Interviewer: A loop proline on the target lies against the only tryptophan in a 93-residue minibinder. The target is a cupin domain-containing protein from Sphaerochaeta, and these are the sequences.

Target: MNKLNYDDTTEITMAPGVSRRVLSHTPELMLVEVTFASGAIVPVHSHPHQQISYIKAGRFSFTNKGESEEAGPGDSLAFASNVEHGVSCLEDGVVLDCFTPAREDFL

Starting binder: GNPRIYFEKAEDAVVVQVPKEDVDEDFDYDPNEILDYEEFLEVLDYLPEDIAEDILEELKEDYGVTEDATFVAWISDGIGDKPGLYIIVRNKQ

This is the structural model for those sequences.
Amino acid sequence: MNKLNYDDTTEITMAPGVSRRVLSHTPELMLVEVTFASGAIVPVHSHPHQQISYIKAGRFSFTNKGESEEAGPGDSLAFASNVEHGVSCLEDGVVLDCFTPAREDFL
Amino acid sequence: GNPRIYFEKAEDAVVVQVPKEDVDEDFDYDPNEILDYEEFLEVLDYLPEDIAEDILEELKEDYGVTEDATFVAWISDGIGDKPGLYIIVRNKQ
């Protein structure tokens, strides 16, 4: 068991009002905490890593293939490899992103 | 439009992305700093003139951006597949 203490994680700014903290990870799995201020935007992008996003707090609009859908606490979304997606934060919140394989570009 | 510039409408904002290779390496703006129009023009000075002119024209003509808008600009090595300069533009409410 390899526990990571939250206070030892590093907050990295991704975009205005958006920051991430890489939490526990292995080569095959990575958990990332992404914190959003209301109005913040993660522009549409893609990556080869599969992703599950779990909404811990707040309210969000997720864009996928030109369509948008709102998500709130307890909701989750899955994005296959290389699927374009974007996120707009509607109310201050936190999203937990799980990636497989690990996002080596975050390390 | 110019294929080296990407535009995206997101909620109440317009997102502009310019590939990293087109941005002056000395670019250094705080993503938490809200810029006015004149400061935004200074950001555009880090870009080739033709790209800067195309951004201004498209924001004005296609997205209705006025000189009262606010701007935030930063360099990203990529949230994913698109590293470069990002600018978020919001019109005056």

How do they meet?

Designer: That proline is the target's Pro16, and the tryptophan is the binder's Trp74. The binder's strands lie against target Pro16, Ile41 and Pro43, while its loop around Ile79 and Asp81 reaches target His45, Ser46 and Arg103. All structures and effects here come from computational prediction, not measurement. Each mutant is compared with the incumbent, the best binder so far.

Interviewer: Suppose Pro31Ser/Ile79Leu is introduced into the binder. What happens to predicted binding?

Designer: It likely improves. Both positions are in loops. Ser31 rests on target Pro16, as the proline does. Leu79 keeps contact with target His45 and a backbone hydrogen bond to Arg103, but trades Val42 and Pro43 for Met14. Binder Trp74 picks up target Pro43. Neither substitution can take the credit alone, and both pass into the new incumbent.

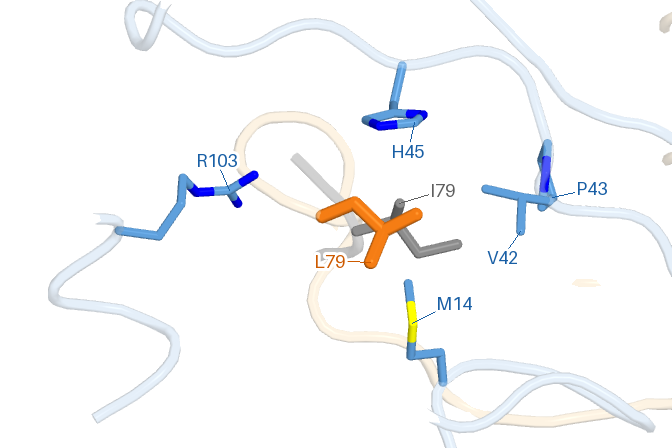
Ile79Leu near target Met14, Val42, Pro43, His45 and Arg103, with the old side chain gray, the new one orange and target residues blue. Only one of the repeated predictions is pictured each time, with dashes for its possible hydrogen bonds; the text follows the consensus of the predictions, so the two can differ.

Interviewer: Say whether Glu11Gln/Leu79Ile hurts or helps in the model.

Designer: It hurts. In its loop, Gln11 still leans on target Ser88 and Leu90 but lacks the glutamate's hydrogen bond to Ser61. Ile79 exchanges target Met14 for Val42. Either could be responsible.

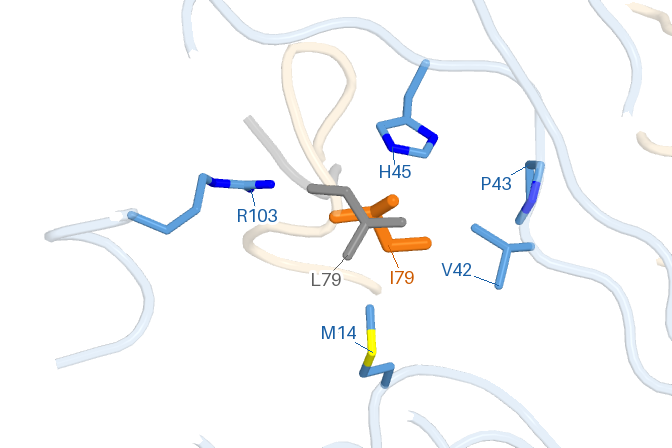
Leu79Ile beside target Met14, Val42, Pro43, His45 and Arg103.

Interviewer: Is predicted binding impaired by Tyr6Trp/Ala10Gly?

Designer: Yes, impaired. Both sit on the binder's first strand, where neither ring at position 6 makes lasting target contact. Gly10 lacks the methyl group that rests on target Ile41, and binder Glu11 loses target Ser61 and Leu90. Glycine may loosen the strand, although the tryptophan could contribute too.

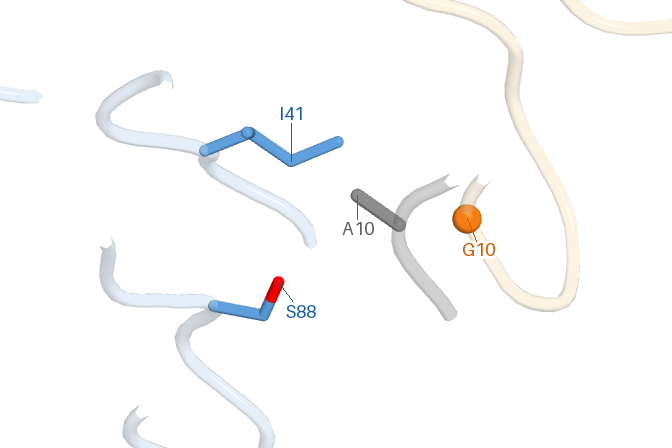
Ala10Gly beside target Ile41 and Ser88.

Interviewer: Tell me whether Ser76His loses or gains predicted affinity.

Designer: It loses affinity. Ser76, on the third strand, only grazes target Met14, whereas histidine presses against it and hydrogen-bonds to its backbone. Those added contacts don't explain the loss.

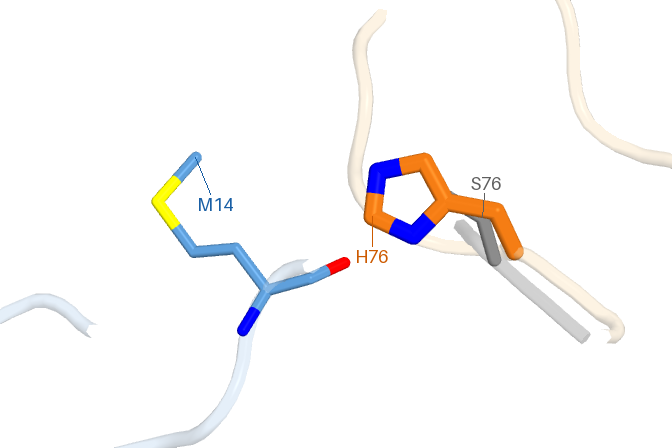
Ser76His beside target Met14.

Interviewer: Pick the word for Asp81Leu's expected binding: stronger or weaker?

Designer: Weaker. The binder's loop aspartate hydrogen-bonds to both the side chain and backbone of target Ser46. Leucine's side chain cannot, and settles against target Pro43 and His45. Binder Leu79 also loses target His45, and binder Lys82 its salt bridge to target Glu84. Removing a polar anchor seems to unsettle the loop.

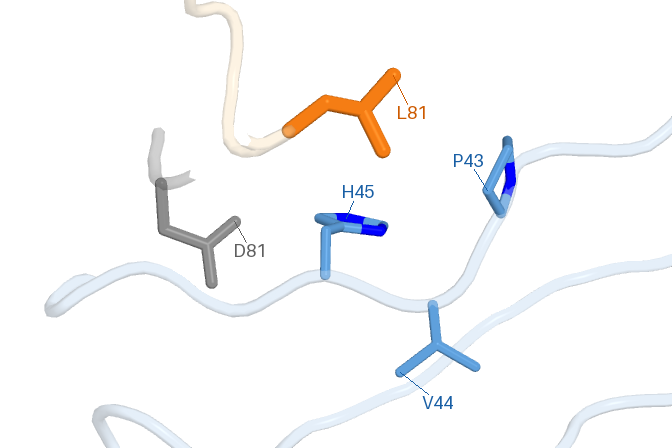
Asp81Leu near target Pro43, Val44 and His45, with the old binder laid onto the new pose.

Interviewer: Is Lys82Leu deleterious in the predictions?

Designer: Yes, deleterious. The lysine in that same binder loop pairs with the negative charge of target Glu84. Leucine has no charge to offer and merely brushes target Val44 and His45, so it probably earns little from being hydrophobic.

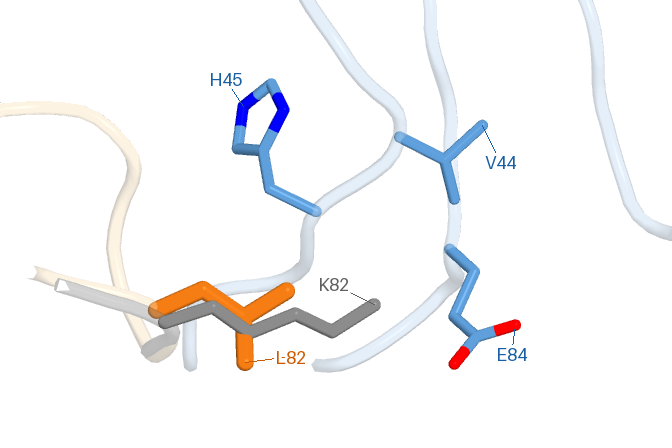
Lys82Leu near target Val44, His45 and Glu84.

Interviewer: Suppose the binder carries Asp81Gln/Arg90Ile. What is expected of its binding?

Designer: It probably weakens a great deal, and the model cannot place the binder reliably. In the incumbent, Asp81 holds target Ser46, and Arg90, on the fourth strand, hydrogen-bonds to the backbone of target Gly39. Altering both polar anchors may be too much, but their shares can't be separated.

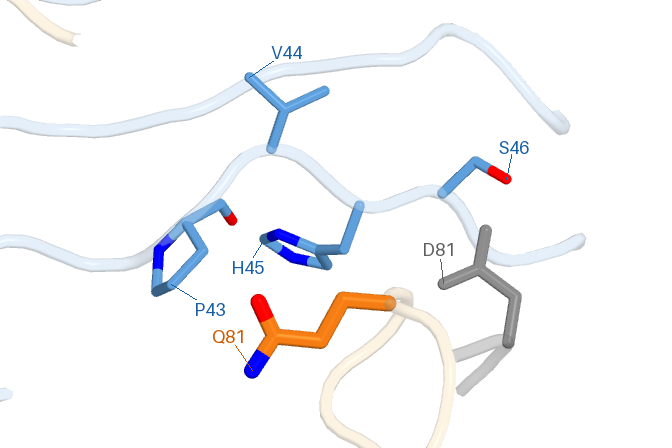
Asp81Gln near target Pro43, Val44, His45 and Ser46, with the mutant laid onto the incumbent's pose.

Interviewer: Does Ala10Asp help or hurt predicted binding?

Designer: It hurts. Aspartate stays against target Ile41 and adds a hydrogen bond to Ser88, but binder Glu8 loses its bond to the backbone of target Val44. A charge beside hydrophobic Ile41 may fit poorly and shift the strand.

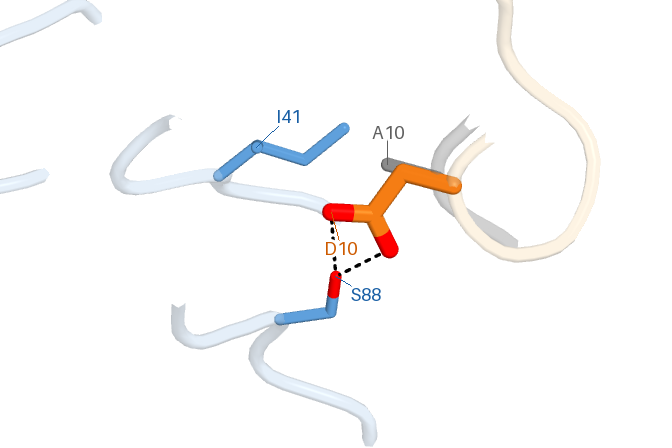
Ala10Asp beside target Ile41 and Ser88.

Interviewer: Does Trp74Leu impair binding in the model?

Designer: Yes, severely, leaving no trustworthy docked arrangement. From the third strand, the tryptophan spans target Ala15, Pro16 and Pro43. Proline rings stack well on aromatic faces, and leucine presumably lacks the breadth and flatness to cover this patch.

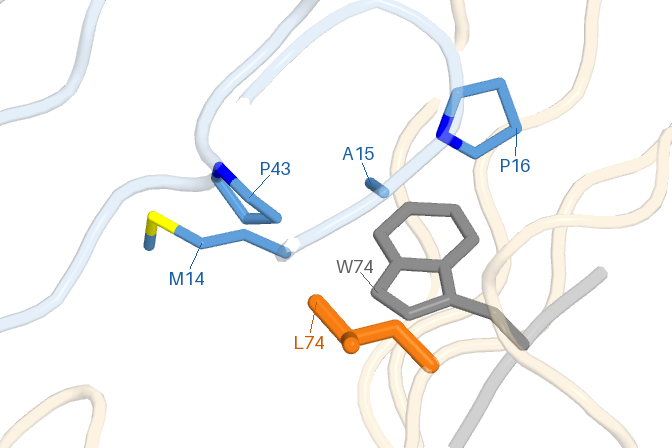
Trp74Leu near target Met14, Ala15, Pro16 and Pro43.

Interviewer: Does Ala13Arg/Leu79Lys gain or lose predicted affinity?

Designer: It loses a lot, and the binder's placement becomes uncertain. In the incumbent, Ala13, on the second strand, just reaches target Ile41, and Leu79 lies against target Met14 and His45. Arginine may be too bulky, or lysine may resist burial near positively charged target Arg103.

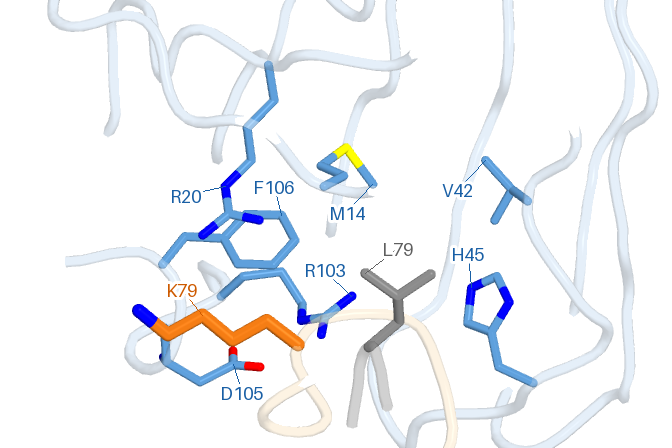
Leu79Lys near target Met14, Arg20, His45 and Arg103, with the mutant laid onto the incumbent's pose.

Interviewer: Stronger or weaker: which is predicted for Leu79Ile/Lys82His?

Designer: Weaker. Ile79 contacts target Pro43 and His45 but gives up Met14 and the backbone bond to Arg103. His82, shorter than lysine and mostly uncharged, skims target Val44, His45 and Glu84 without a salt bridge. Both losses could matter.

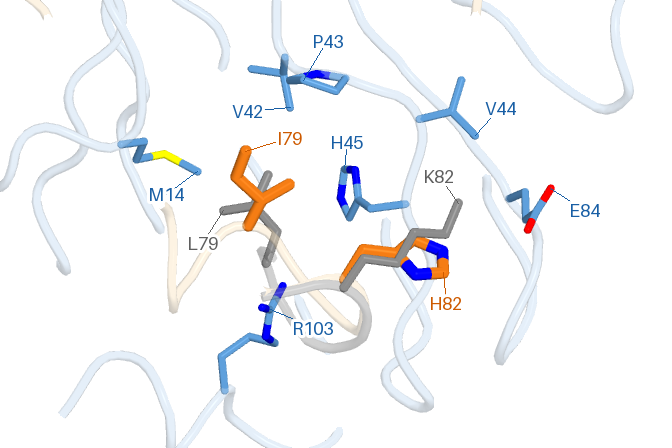
Leu79Ile/Lys82His near target Met14, Pro43, Val44, His45, Glu84 and Arg103.

Interviewer: Is Arg90Glu deleterious to modelled binding?

Designer: Yes, highly. Arginine can donate a hydrogen bond to the backbone carbonyl of target Gly39. Glutamate is shorter and normally only accepts such bonds, and it finds no stable partner. With this substitution made alone, a long donor here looks important.

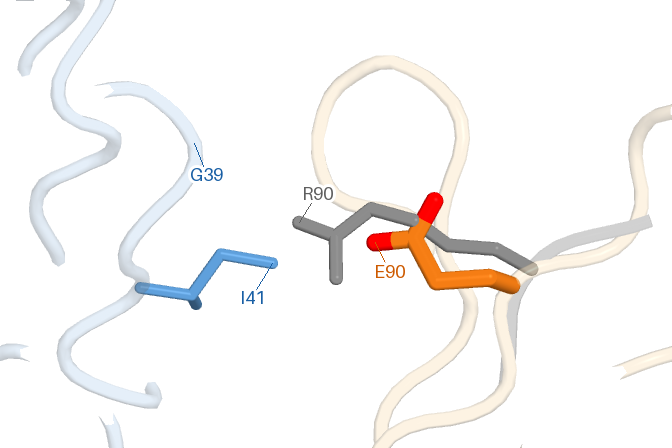
Arg90Glu near target Gly39 and Ile41.

Interviewer: Suppose Glu11Ala goes in. What does the model expect?

Designer: Probably little change at all, and the incumbent stays. Alanine drops the hydrogen bond to target Ser61 and hardly reaches Ser88 or Leu90, so those contacts seem dispensable. The bridge from binder Lys82 to target Glu84 also disappears, which warns against blaming the losses at position 82 on that bridge alone.

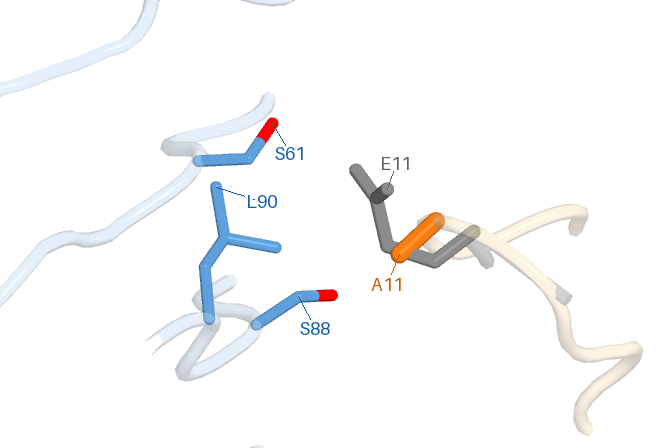
Glu11Ala near target Ser61, Ser88 and Leu90.

Interviewer: Say whether Lys82Ile hurts or helps predicted binding.

Designer: It hurts badly. The bridge to target Glu84 goes, and isoleucine makes no lasting contact in its place. That doesn't explain the size of the drop. Perhaps a side chain branched next to the backbone also strains this loop.

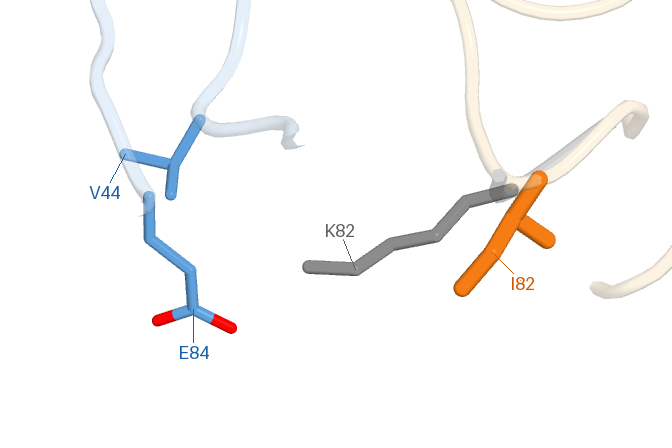
Lys82Ile near target Val44 and Glu84.

Interviewer: Is modelled binding impaired by Gly78Ser/Gly84Arg?

Designer: Not at all; it's enhanced, and both substitutions join the incumbent. Gly78, in the loop, only grazes target His45, whereas Ser78 lies against target Phe106 and makes a backbone hydrogen bond to Arg103. Binder Arg84, on the fourth strand, has no steady target partner, just like the glycine.

Elsewhere, binder Tyr6 meets target Val44, and binder Gln17 bonds to that valine's backbone. Binder Asp81 gains target Pro48 while shedding hydrogen bonds to Ser46, and binder Glu11 releases target Ser61. Serine makes the visible gains, but replacing either glycine could stiffen the binder, so the credit stays with the pair.

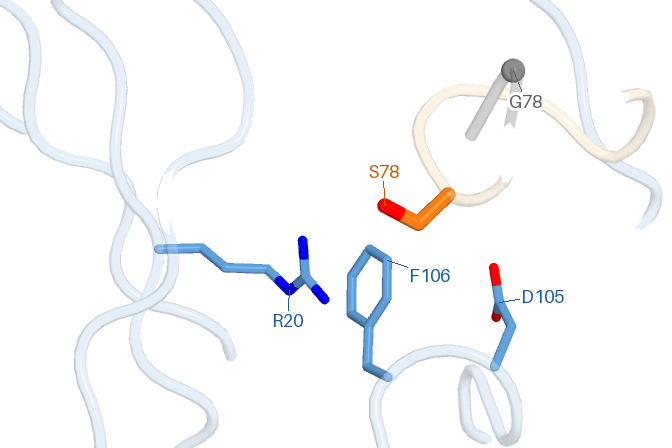
Gly78Ser near target Arg20, Asp105 and Phe106, with the old binder laid onto the new pose.

Interviewer: Tell me whether Gln17Val/Gly80Tyr loses or gains computed affinity.

Designer: It loses heavily. Val17, on the second strand, cannot make glutamine's hydrogen bond to target Val44. Tyr80 lies against target Val44 and His45, where glycine has only light contact with His45 and Ser46. Meanwhile binder Tyr6, Trp74 and Leu79 lose target Val44, Pro43 and Arg103, respectively. The ring may wedge the interface open, though the missing hydrogen bond could matter as much.

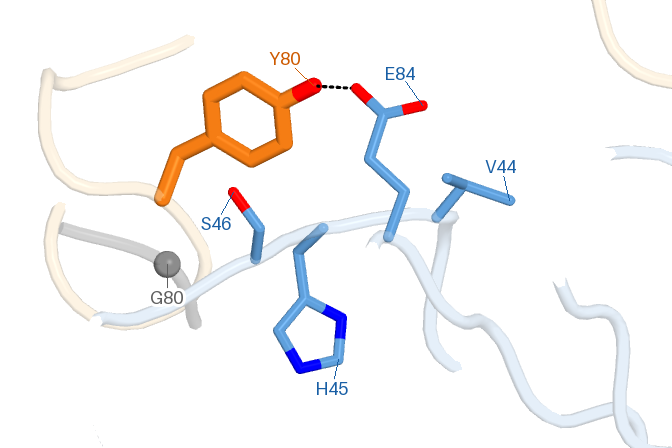
Gly80Tyr near target Val44, His45, Ser46 and Glu84.

Interviewer: Choose the word for Val15Ala/Tyr86Gln's predicted binding: stronger or weaker?

Designer: Much weaker. Val15 on the second strand and Tyr86 on the fourth both rest on target Pro43. Alanine falls short of it, and glutamine keeps contact without an aromatic face. Binder Tyr6 and Glu8 lose their packing and hydrogen bond, respectively, at target Val44, and binder Ile88 leaves target Pro16. Thinning the hydrophobic cover seems to loosen neighboring contacts.

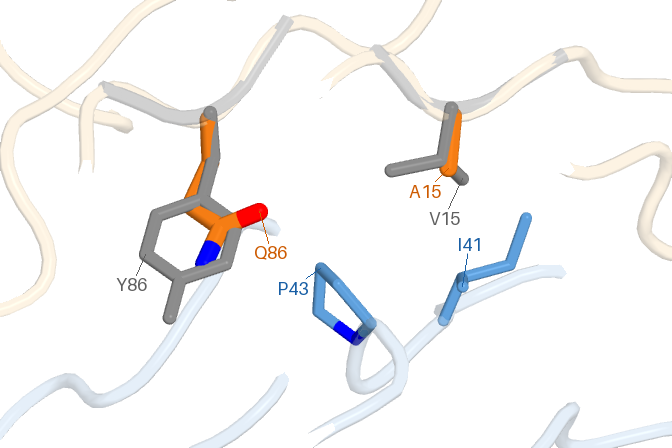
Val15Ala/Tyr86Gln beside target Ile41 and Pro43.

Interviewer: Is Leu79Ile by itself deleterious to predicted binding?

Designer: No, it is advantageous, and this mutant becomes the incumbent. Isoleucine keeps target His45 and the backbone bond to Arg103 while letting go of Met14 and Pro43, so contacts don't account for the gain. The earlier losses with this substitution may reflect its companion substitutions, or the absence of binder Ser78 and Arg84.

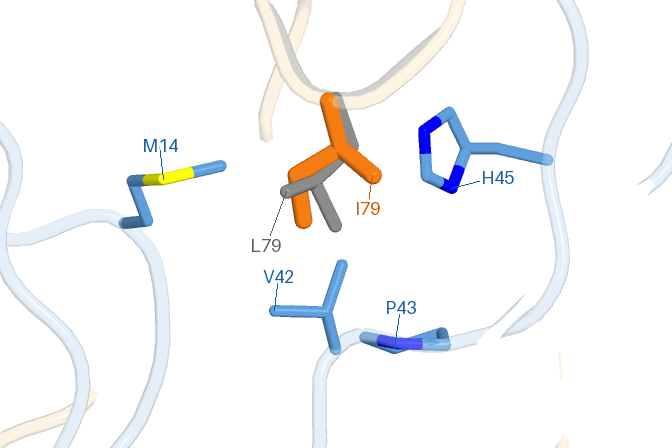
Leu79Ile beside target Met14, Val42, Pro43 and His45.

Interviewer: Suppose Tyr6Pro/Ile79Leu is introduced. What happens to predicted binding?

Designer: It probably weakens. Pro6 loses tyrosine's contact with target Val44, and proline lacks the backbone NH used in strand pairing. Leu79 regains target Met14 and Pro43 and makes backbone bonds to His45 and Arg103, but it reverses a favorable substitution. Both may contribute.

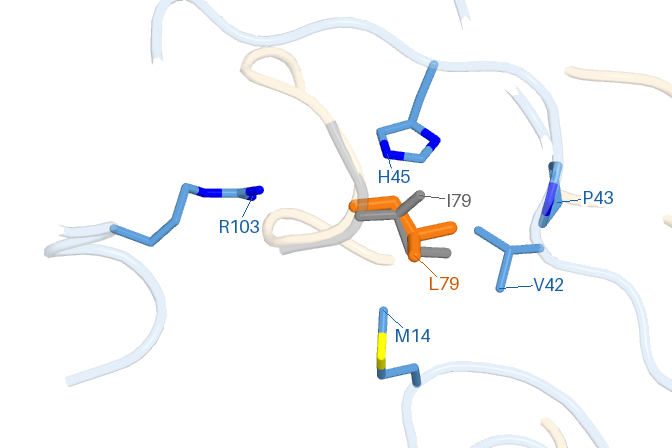
Ile79Leu beside target Met14, Val42, Pro43, His45 and Arg103.

Interviewer: Which design comes out best overall?

Designer: The one carrying Pro31Ser/Gly78Ser/Gly84Arg, with position 79 back at isoleucine. It is predicted to bind far better than the start, with a confidently modelled interface in which Ser78 also hydrogen-bonds to target Arg20.

Its sequence is: GNPRIYFEKAEDAVVVQVPKEDVDEDFDYDSNEILDYEEFLEVLDYLPEDIAEDILEELKEDYGVTEDATFVAWISDSIGDKPRLYIIVRNKQ

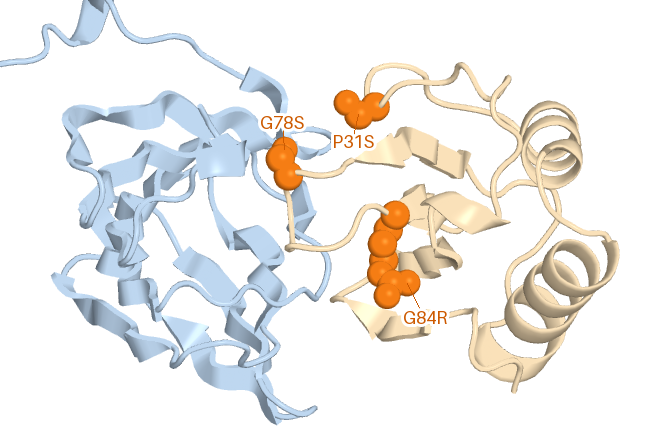
The final complex, with the target pale blue, the binder pale orange and side chains that differ from the start as orange spheres.

Interviewer: What does this target want from a binder?

Designer: The predictions favor aromatic and aliphatic cover over the target's Pro16, Ile41 and Pro43. Binder Trp74 has the clearest support, with Val15 and Tyr86 tested only together. Val72 and Ile88 complete that surface, and Ala10 suits Ile41 better than aspartate does.

Around it, they favor polar partners for the target's backbone: binder Arg90 for Gly39, Glu8 and Gln17 for Val44, and Asp81 for Ser46. The binder loop does best with Ser78, accompanied by Arg84, and with Ile79 beside target His45 and Arg103. Lysine beats every replacement tried at binder position 82, while position 11 tolerates alanine.

In the binder, they disfavor leucine at 74, histidine at 76, negative charge at 10 or 90, and aliphatic side chains at 81 or 82. Lysine at 79 and tyrosine at 80 are suspect, although neither is tested alone.